# Reading a binder interface on a restriction endonuclease

The target is a restriction endonuclease from Enterobacteriaceae, and the sequence shown may be one domain of it.

Target: MLERIKTLPGFPQKISYLRKIDPFVFEELLLHAFEDAGFKITRNAKYTGDGGIDGRFSIDGRKFLIQAKRYSSWVSTAHIQQLDALAKKDNSFAVFCHTGKTRKQTLEAYKAHKRVMIISGEALISLVEGDTRLASRLRTFAGQ

Starting binder: GKEEKEEAVRRGFEYVLERFKERLEEMKEEGEEELDESDEELFDKMDDLLIAAYFLAPGAFDKKALNEVAWQYFKLEEKEELEKLIKALEKLLQ

The predicted pose of the binder on its target:
Amino acid sequence: MLERIKTLPGFPQKISYLRKIDPFVFEELLLHAFEDAGFKITRNAKYTGDGGIDGRFSIDGRKFLIQAKRYSSWVSTAHIQQLDALAKKDNSFAVFCHTGKTRKQTLEAYKAHKRVMIISGEALISLVEGDTRLASRLRTFAGQ
Amino acid sequence: GKEEKEEAVRRGFEYVLERFKERLEEMKEEGEEELDESDEELFDKMDDLLIAAYFLAPGAFDKKALNEVAWQYFKLEEKEELEKLIKALEKLLQ
């Protein structure tokens, strides 16, 4: 799978590829990418009712939730709001990884949601292919 | 076979080209500026066709033209980008 992604000429084609793989494979691919980046991931059981949270980790004592969603179209602003509220209630941050399309309105609404870091587009492909800067990006996002 | 796969992918791009042209005319008539959730089936087909063009029918299309289609599709949000995608698809298909 990862080897096929690397043969594509750019991230638009790679994102189209990710949109067509099995959703559970996509989720595991993202969790594996976090593990490859050096994080110790606690995976959530499929049937726990955790509202779509795929995994958790900590960095410098700060909790992060991971949610990976394979979209074929537009990302819902309401979904981002719901994830932000969950992170606030959990006293954590969240990383939301998705293959969807993002509208200007969604990007603007994101600015109001301080606990959710969105990884999509080129950044999603970099993460999947082995982004070595993930830890520093997360620390910056969380205020460190 | 290979020739059957290449013809199927080409016919697929011809299909979405015609559907995008129809969508553009609809947008002009109704004053719509942005694509929306009603376009998801065409997006799904575009993703399928791009994958098939690279993995199932390699060599069926000029690579530069195919990459241009991929980029215009990636940028697709509004009527202006749809016009550019249509032009890119026309070049891909001749």

Every gain, loss or neutral result below, like every structure, is a computed estimate and not a measurement.

## Helix 2 against W74 and K20

What happens if helix 2 of the binder takes E37V + I51S? In the starting design, E37 packs against the target's W74, and I51 packs against S16, Y17 and K20. With both mutations the modelled interaction gets much weaker, so the starting design remains the running best. V37 has no lasting contact and S51 only grazes K20. A likely reason is that serine is too small and polar to replace isoleucine's greasy surface, though the pair can't be separated.

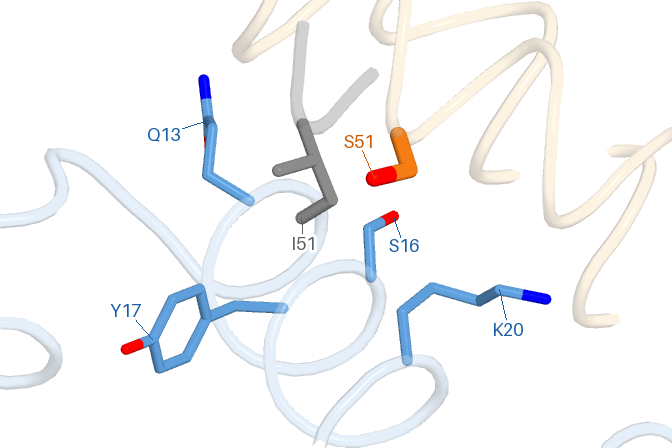
Close-up of I51S, with the old side chain in gray, the new one in orange and target residues Q13, S16, Y17 and K20 in blue. Only one of the repeated predictions is pictured each time, with dashes for its possible hydrogen bonds; some don't hold up in repeat predictions, and the text doesn't count them.

Can the binder's other edge take F74L + E77A? F74, on helix 3, packs against the target's F11 and P12, while E77, in the loop after it, lies against W74. The modelled interaction becomes much weaker, and the mutations are dropped. Yet L74 still meets F11 and P12, and A77 still meets W74, so the contacts explain little. Losing the aromatic ring at 74 may matter.

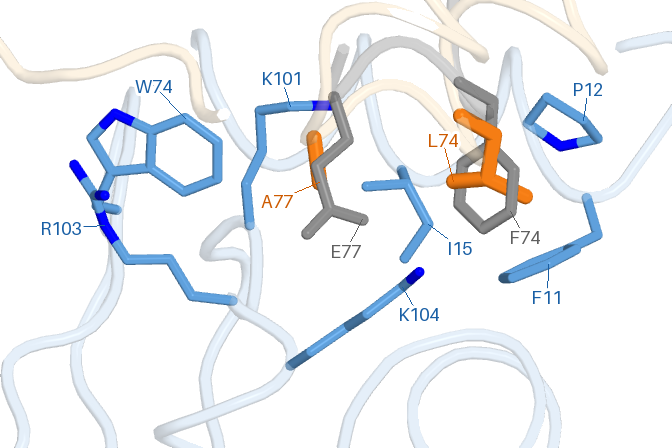
Close-up of F74L and E77A beside target residues F11, P12, W74 and K101.

## The F55 and I51 face of helix 2

What about E34T + F55K? E34, in the loop before helix 2, forms a salt bridge with the target's R103. F55 sits on helix 2 among R4, L8 and Y17. This variant is predicted to interact far more weakly than the running best, which is unchanged. The model gives no dependable placement, so no new contacts can be read. One plausible problem is lysine's positive charge arriving beside R4.

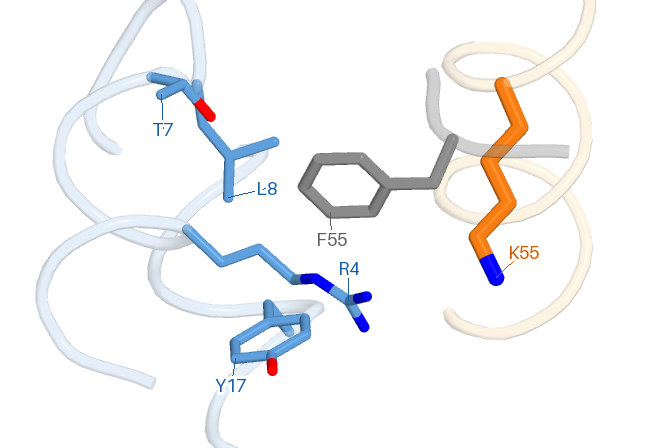
Close-up of F55K beside target residues R4, T7, L8 and Y17.

Would Y54K + F55I + E77Q fare differently? Y54 packs on the target's L8, P9 and Q13 and hydrogen-bonds to Q13; its neighbour F55 covers R4, L8 and Y17; E77 rests on W74. Again there is a large drop in the modelled interaction, and nothing is carried forward. The placement is too uncertain to interpret. Two aromatic rings disappear at once, which may be costly, but no single mutation can be blamed.

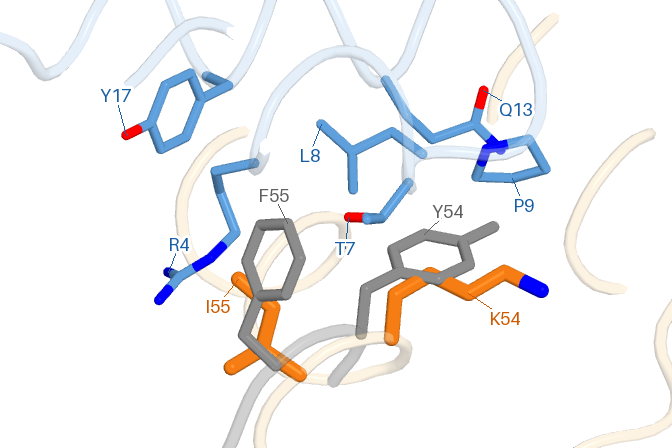
Close-up of Y54K and F55I beside target residues R4, L8, Q13 and Y17.

How does helix 2 respond to D44Y + I51T? D44 makes only light contact with the target's K20 and S72, whereas I51 packs firmly on S16, Y17 and K20. Much weaker is the prediction here too, and the running best stands. No trustworthy pose emerges to show what Y44 and T51 do. Threonine is smaller and more polar than isoleucine, which may leave Y17 poorly covered.

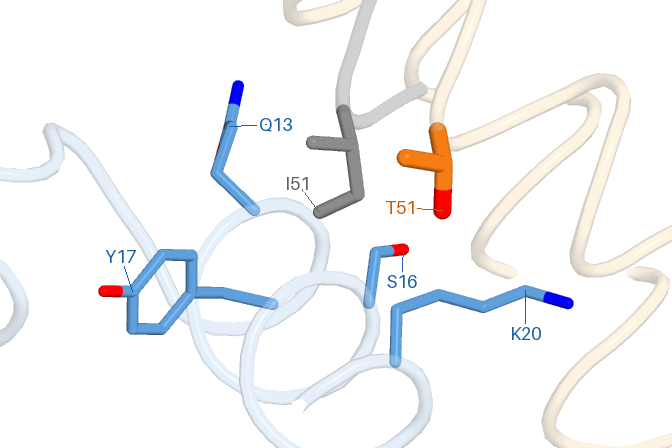
Close-up of I51T beside target residues Q13, S16, Y17 and K20.

Can the interface manage with L35N + F55G? L35, in the loop before helix 2, hydrogen-bonds through its backbone to the target's R103, and F55 fills the space by R4, L8 and Y17. The modelled interaction weakens greatly, and both mutations are discarded. The binder shifts on the target, neither new residue holds a lasting contact, and the E34 salt bridge to R103 is lost. Glycine has no side chain to replace the phenylalanine ring, a probable part of the cost.

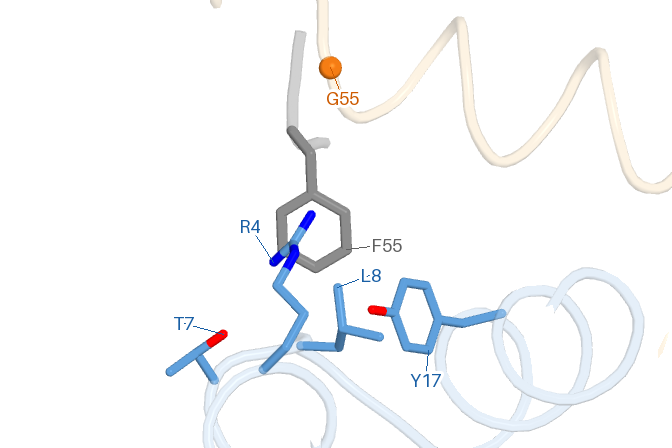
Close-up of F55G beside target residues R4, T7, L8 and Y17.

What if D44S + F55K + F74Y arrive together? D44 lightly touches the target's K20 and S72, F55 packs on R4, L8 and Y17, and F74 packs on F11 and P12. The trio leaves the modelled interaction much weaker, so the starting design is still the running best. S44 gains a hydrogen bond to K20, and Y74 packs on P12 and I15, but K55 merely brushes R4. Like charges at 55 and R4 probably hurt; the effect of F74Y stays hidden.

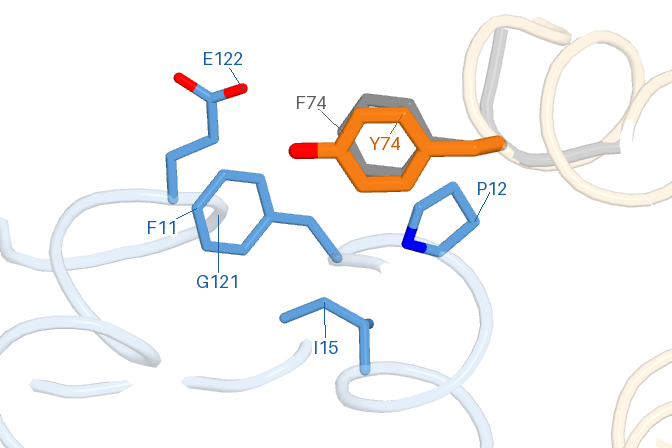
Close-up of F74Y beside target residues F11, P12, I15 and G121.

## Helix 3 and the loop after it

So what does F74Y do alone? The old ring packs on the target's F11 and P12. Now the modelled interaction gets stronger, and F74Y is carried forward into a new running best. Y74 keeps both neighbours, while the binder's Y54 trades its contacts with Q13 for a hydrogen bond to the backbone of T7. Tyrosine preserves the aromatic ring, but its hydroxyl shows no new partner, so the source of the gain is unclear.

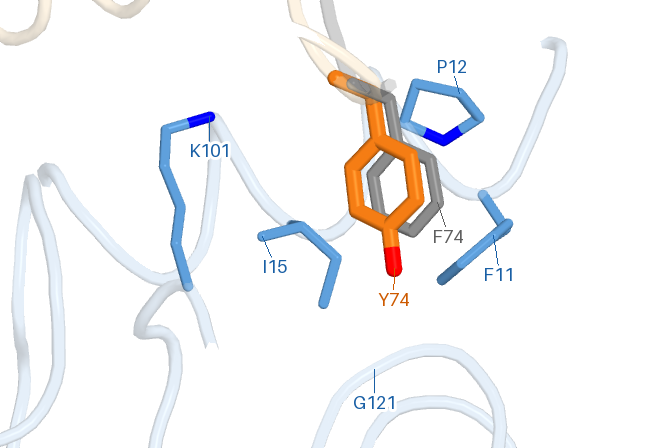
Close-up of F74Y beside target residues F11, P12, I15 and K101.

Next along the chain, what do L76A + E77N change? L76 only skims the target's W74 and K101, and E77 packs on W74. The result is another stronger modelled interaction, and both mutations join F74Y in the running best. A76 makes a backbone hydrogen bond to K101, and N77 hydrogen-bonds to W74. A small residue beside a polar one seems to suit this edge, though their shares of the gain are unknown. Elsewhere, D44 forms a salt bridge with K20.

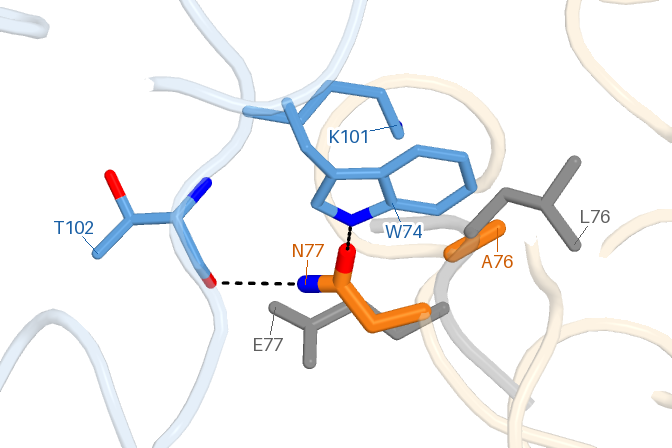
Close-up of L76A and E77N beside target residues W74, K101 and T102.

## The acidic side of helix 2

Does the running best tolerate E37V + E40H? Here E37 lightly touches the target's W74 and R103, and E40 packs on S73. The modelled interaction gets weaker, and the running best is kept. V37 makes only slight contact with S73 and W74, while H40 moves its packing to S72. Removing the negative charge at 37, close to R103, may contribute, but the two mutations are not separated.

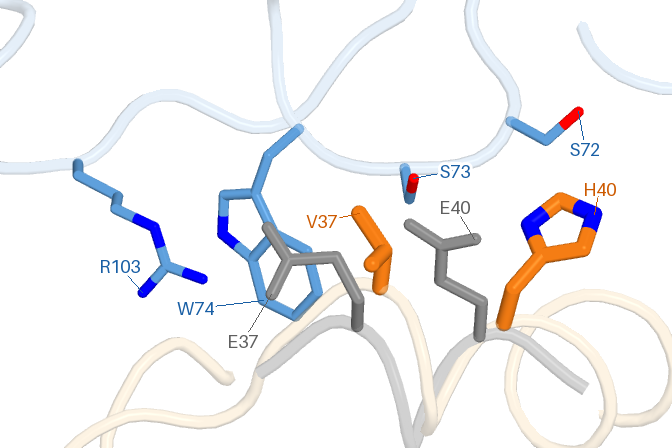
Close-up of E37V and E40H beside target residues S72, S73, W74 and R103.

What does D47 contribute, judged by D47L alone? The aspartate hydrogen-bonds to the target's S16, forms a salt bridge with R19, and packs on S16, R19 and K20. Replacing it makes the modelled interaction much weaker, and the mutation is rejected. L47 still packs on all three residues but loses the hydrogen bond and the salt bridge. The likely lesson is that negative charge, more than bulk, matters beside R19 and K20.

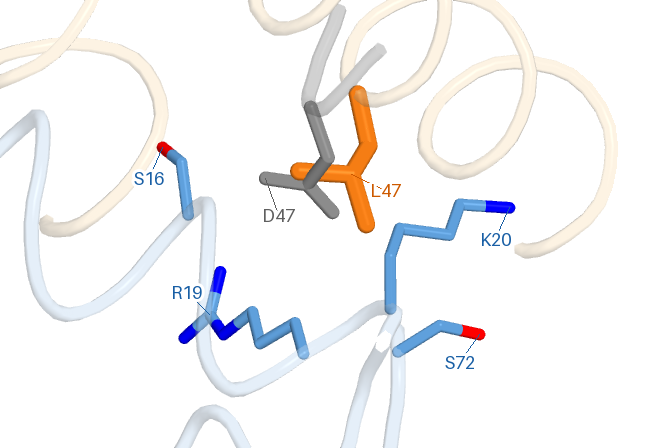
Close-up of D47L beside target residues S16, R19, K20 and S72.

Could an aromatic ring, E40F, serve at position 40? E40 packs on the target's S73. The phenylalanine variant has a weaker modelled interaction, so E40 stays. F40 packs on both S72 and S73, but D47 loses its packing on R19 and K20, and I51 loses K20. More contact at 40 isn't enough, perhaps because a greasy ring gains little from polar serines.

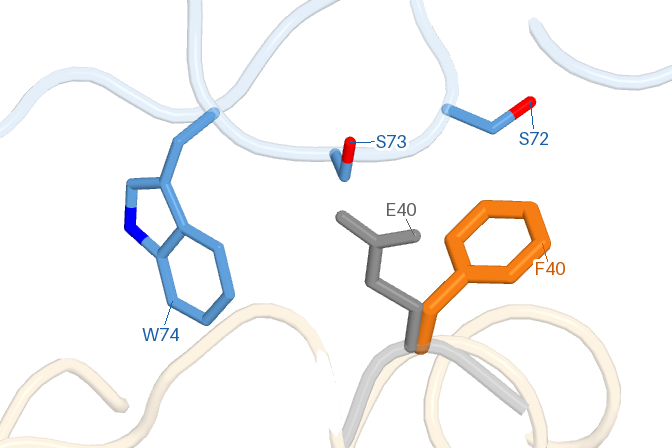
Close-up of E40F beside target residues S72, S73 and W74.

How much can D36E matter, when it keeps the charge and lengthens the side chain? D36, in the loop before helix 2, barely reaches the target's W74 and R103. Even so, the modelled interaction gets weaker, and D36 is retained. E36 touches the same two residues just as lightly. Farther away, Y54 swaps Q13 for T7 and I51 swaps K20 for L8, but these contacts don't give a clear reason.

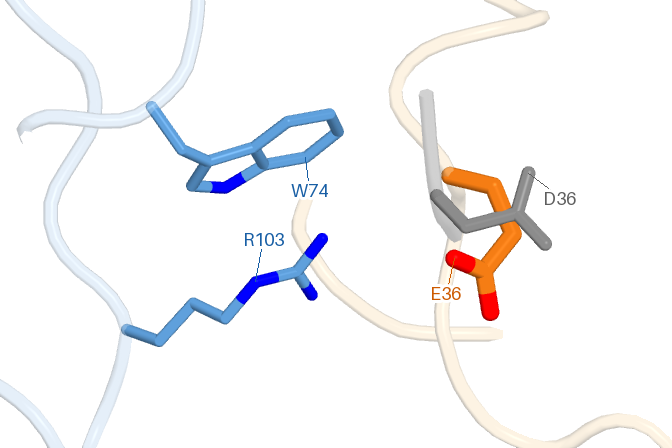
Close-up of D36E beside target residues W74 and R103.

## From the 35 loop to helix 3

What follows from L35Y + D47W + F55V? L35 packs on the target's W74 and hydrogen-bonds to R103 through its backbone; D47 holds S16 and R19; F55 packs on R4, L8 and Y17. A much weaker modelled interaction follows, and the running best does not change. With no reliable pose, the new contacts are unknown. Losing D47's negative charge beside R19 and K20 is one probable cost among three changes.

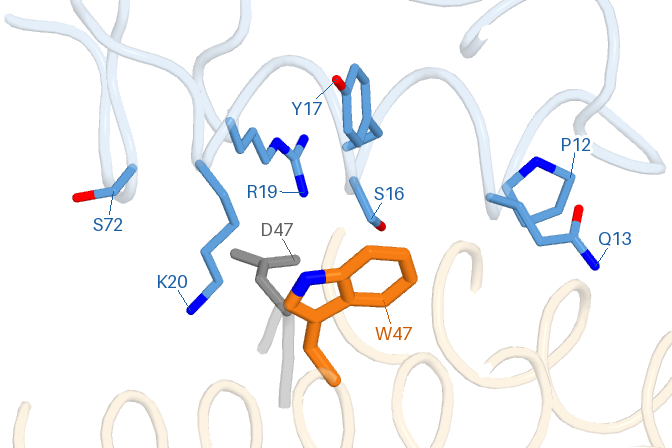
Close-up of D47W beside target residues S16, R19, K20 and S72.

Are gentler changes, F43L + I51V + N77D, acceptable? F43 packs on the target's W74 and K101, I51 on S16, Y17 and K20, and N77 hydrogen-bonds to W74. By prediction the interaction is much weaker, and none of the three is kept. L43 retains both neighbours, V51 retains only Y17, and D77 just grazes W74 and R103. Valine's smaller greasy surface may explain part of the loss.

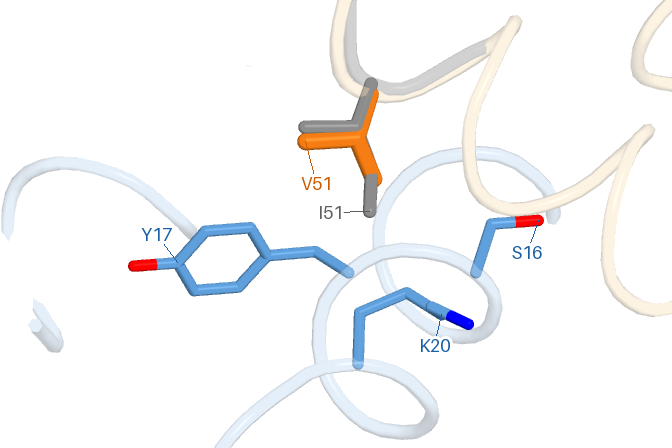
Close-up of I51V beside target residues S16, Y17 and K20.

Can helix 3 carry a charge at 71, in W71R + E81D? W71 packs on the target's F11 and P12, while E81, on helix 4, has no steady contact. The modelled interaction gets weaker, and the variant goes no further. R71 barely meets P12, and D81 still has no partner. Arginine probably cannot replace tryptophan's broad aromatic surface, though E81D was changed alongside it.

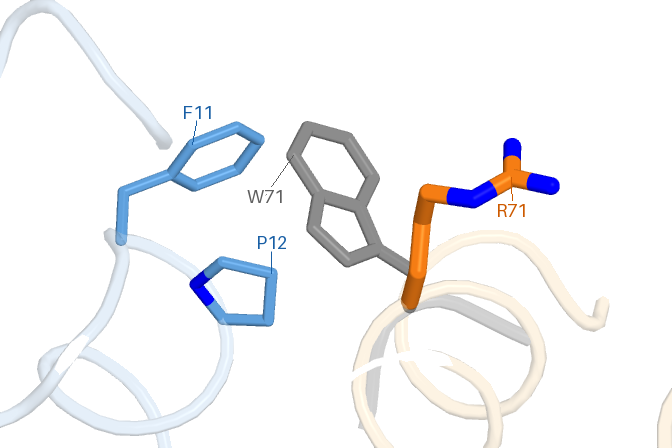
Close-up of W71R beside target residues F11 and P12.

What if bulk is redistributed by F43W + F55V + A76L? F43 packs on the target's W74 and K101, F55 on R4, L8 and Y17, and A76 bonds to K101 through its backbone. The variant falls far behind the running best in modelled interaction, and its mutations are set aside. W43 keeps its neighbours, but V55 keeps only R4 and L76 loses the hydrogen bond. The smaller V55 probably leaves L8 and Y17 undercovered.

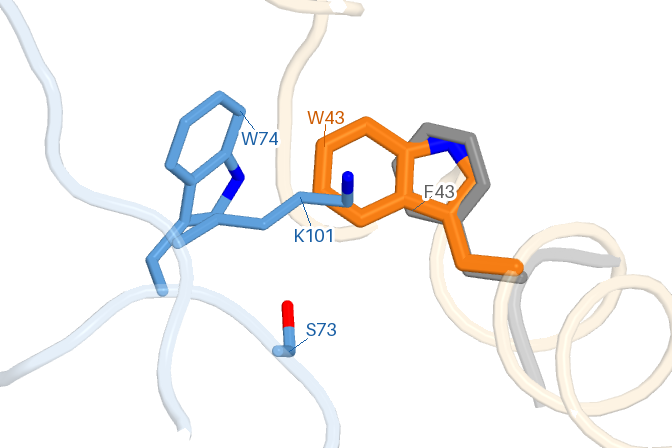
Close-up of F43W beside target residues S73, W74 and K101.

## Helix 2 beside T7 and S73

What do E40R + Y54H + Y73S do together? E40 packs on the target's S73, Y54 packs on L8, P9 and Q13 and hydrogen-bonds to Q13, and the binder's Y73 bonds to K101 through its backbone. The modelled interaction gets stronger, and all three are carried forward. R40 still packs on the target's S73, and the binder's S73 keeps its backbone bond. H54 packs on L8 and hydrogen-bonds to T7, both to its side chain and its backbone. An aromatic yet polar residue seems to fit there, but the gain belongs to the trio.

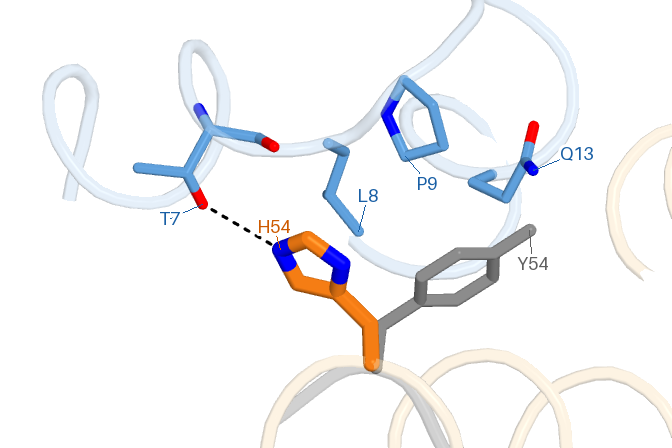
Close-up of Y54H beside target residues T7, L8, P9 and Q13.

Is a shorter acid, E37D, any different? In the new running best, E37 hydrogen-bonds to the target's S73. The modelled interaction is about the same, and E37 is kept. D37 only lightly touches S73 and W74. Keeping the negative charge may offset the lost hydrogen bond.

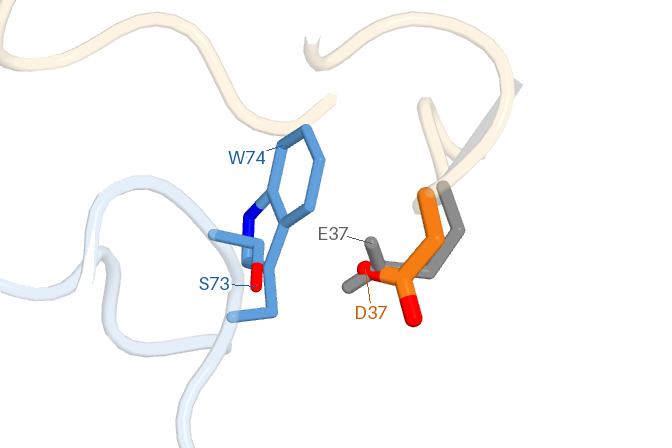
Close-up of E37D beside target residues S73 and W74.

## The whole interface

The overall best is the variant that brought in E40R + Y54H + Y73S, on top of F74Y, L76A and E77N. Its modelled interaction is far stronger than the starting design's.

Final binder: GKEEKEEAVRRGFEYVLERFKERLEEMKEEGEEELDESDRELFDKMDDLLIAAHFLAPGAFDKKALNEVAWQSYKANEKEELEKLIKALEKLLQ

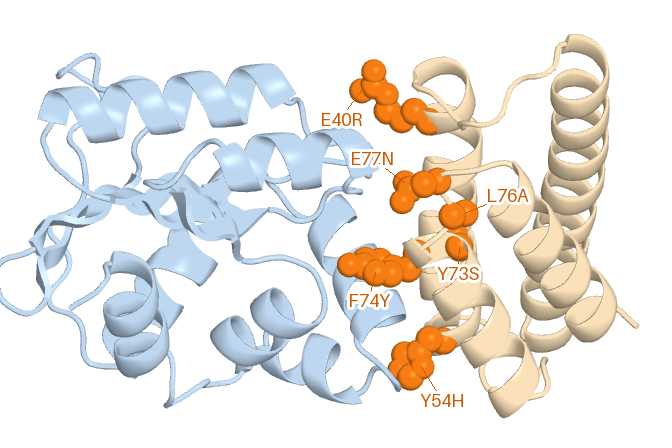
The whole final complex, with the target in pale blue, the binder in pale orange and the side chains that differ from the start as orange spheres.

## What this target wants from a binder

The predictions favor a greasy core on helix 2. F55 belongs against R4, L8 and Y17, and I51 against S16, Y17 and K20. Lysine, isoleucine, glycine and valine at 55, and serine, threonine and valine at 51, all appear in much weaker variants, though always with other mutations.

Beside that core, position 47 needs a negative charge for R19 and K20; D47L alone makes this the clearest single lesson. E34 and D48 also form salt bridges, with R103 and K20, but E34 was changed only in company and D48 never.

On helix 3, F11 and P12 favor aromatic rings: W71, and tyrosine at 74, which helps on its own. Near T7 and L8, histidine at 54 is favored within its trio. Around W74 and K101, A76 and N77 work as a pair. Position 40 accepts arginine in a stronger variant, while phenylalanine alone weakens the prediction.

What to avoid, then, is small or charged residues in the greasy core, loss of the acid at 47, and trust in contact alone: L47 and F40 both touch the target well, yet both are predicted to be worse.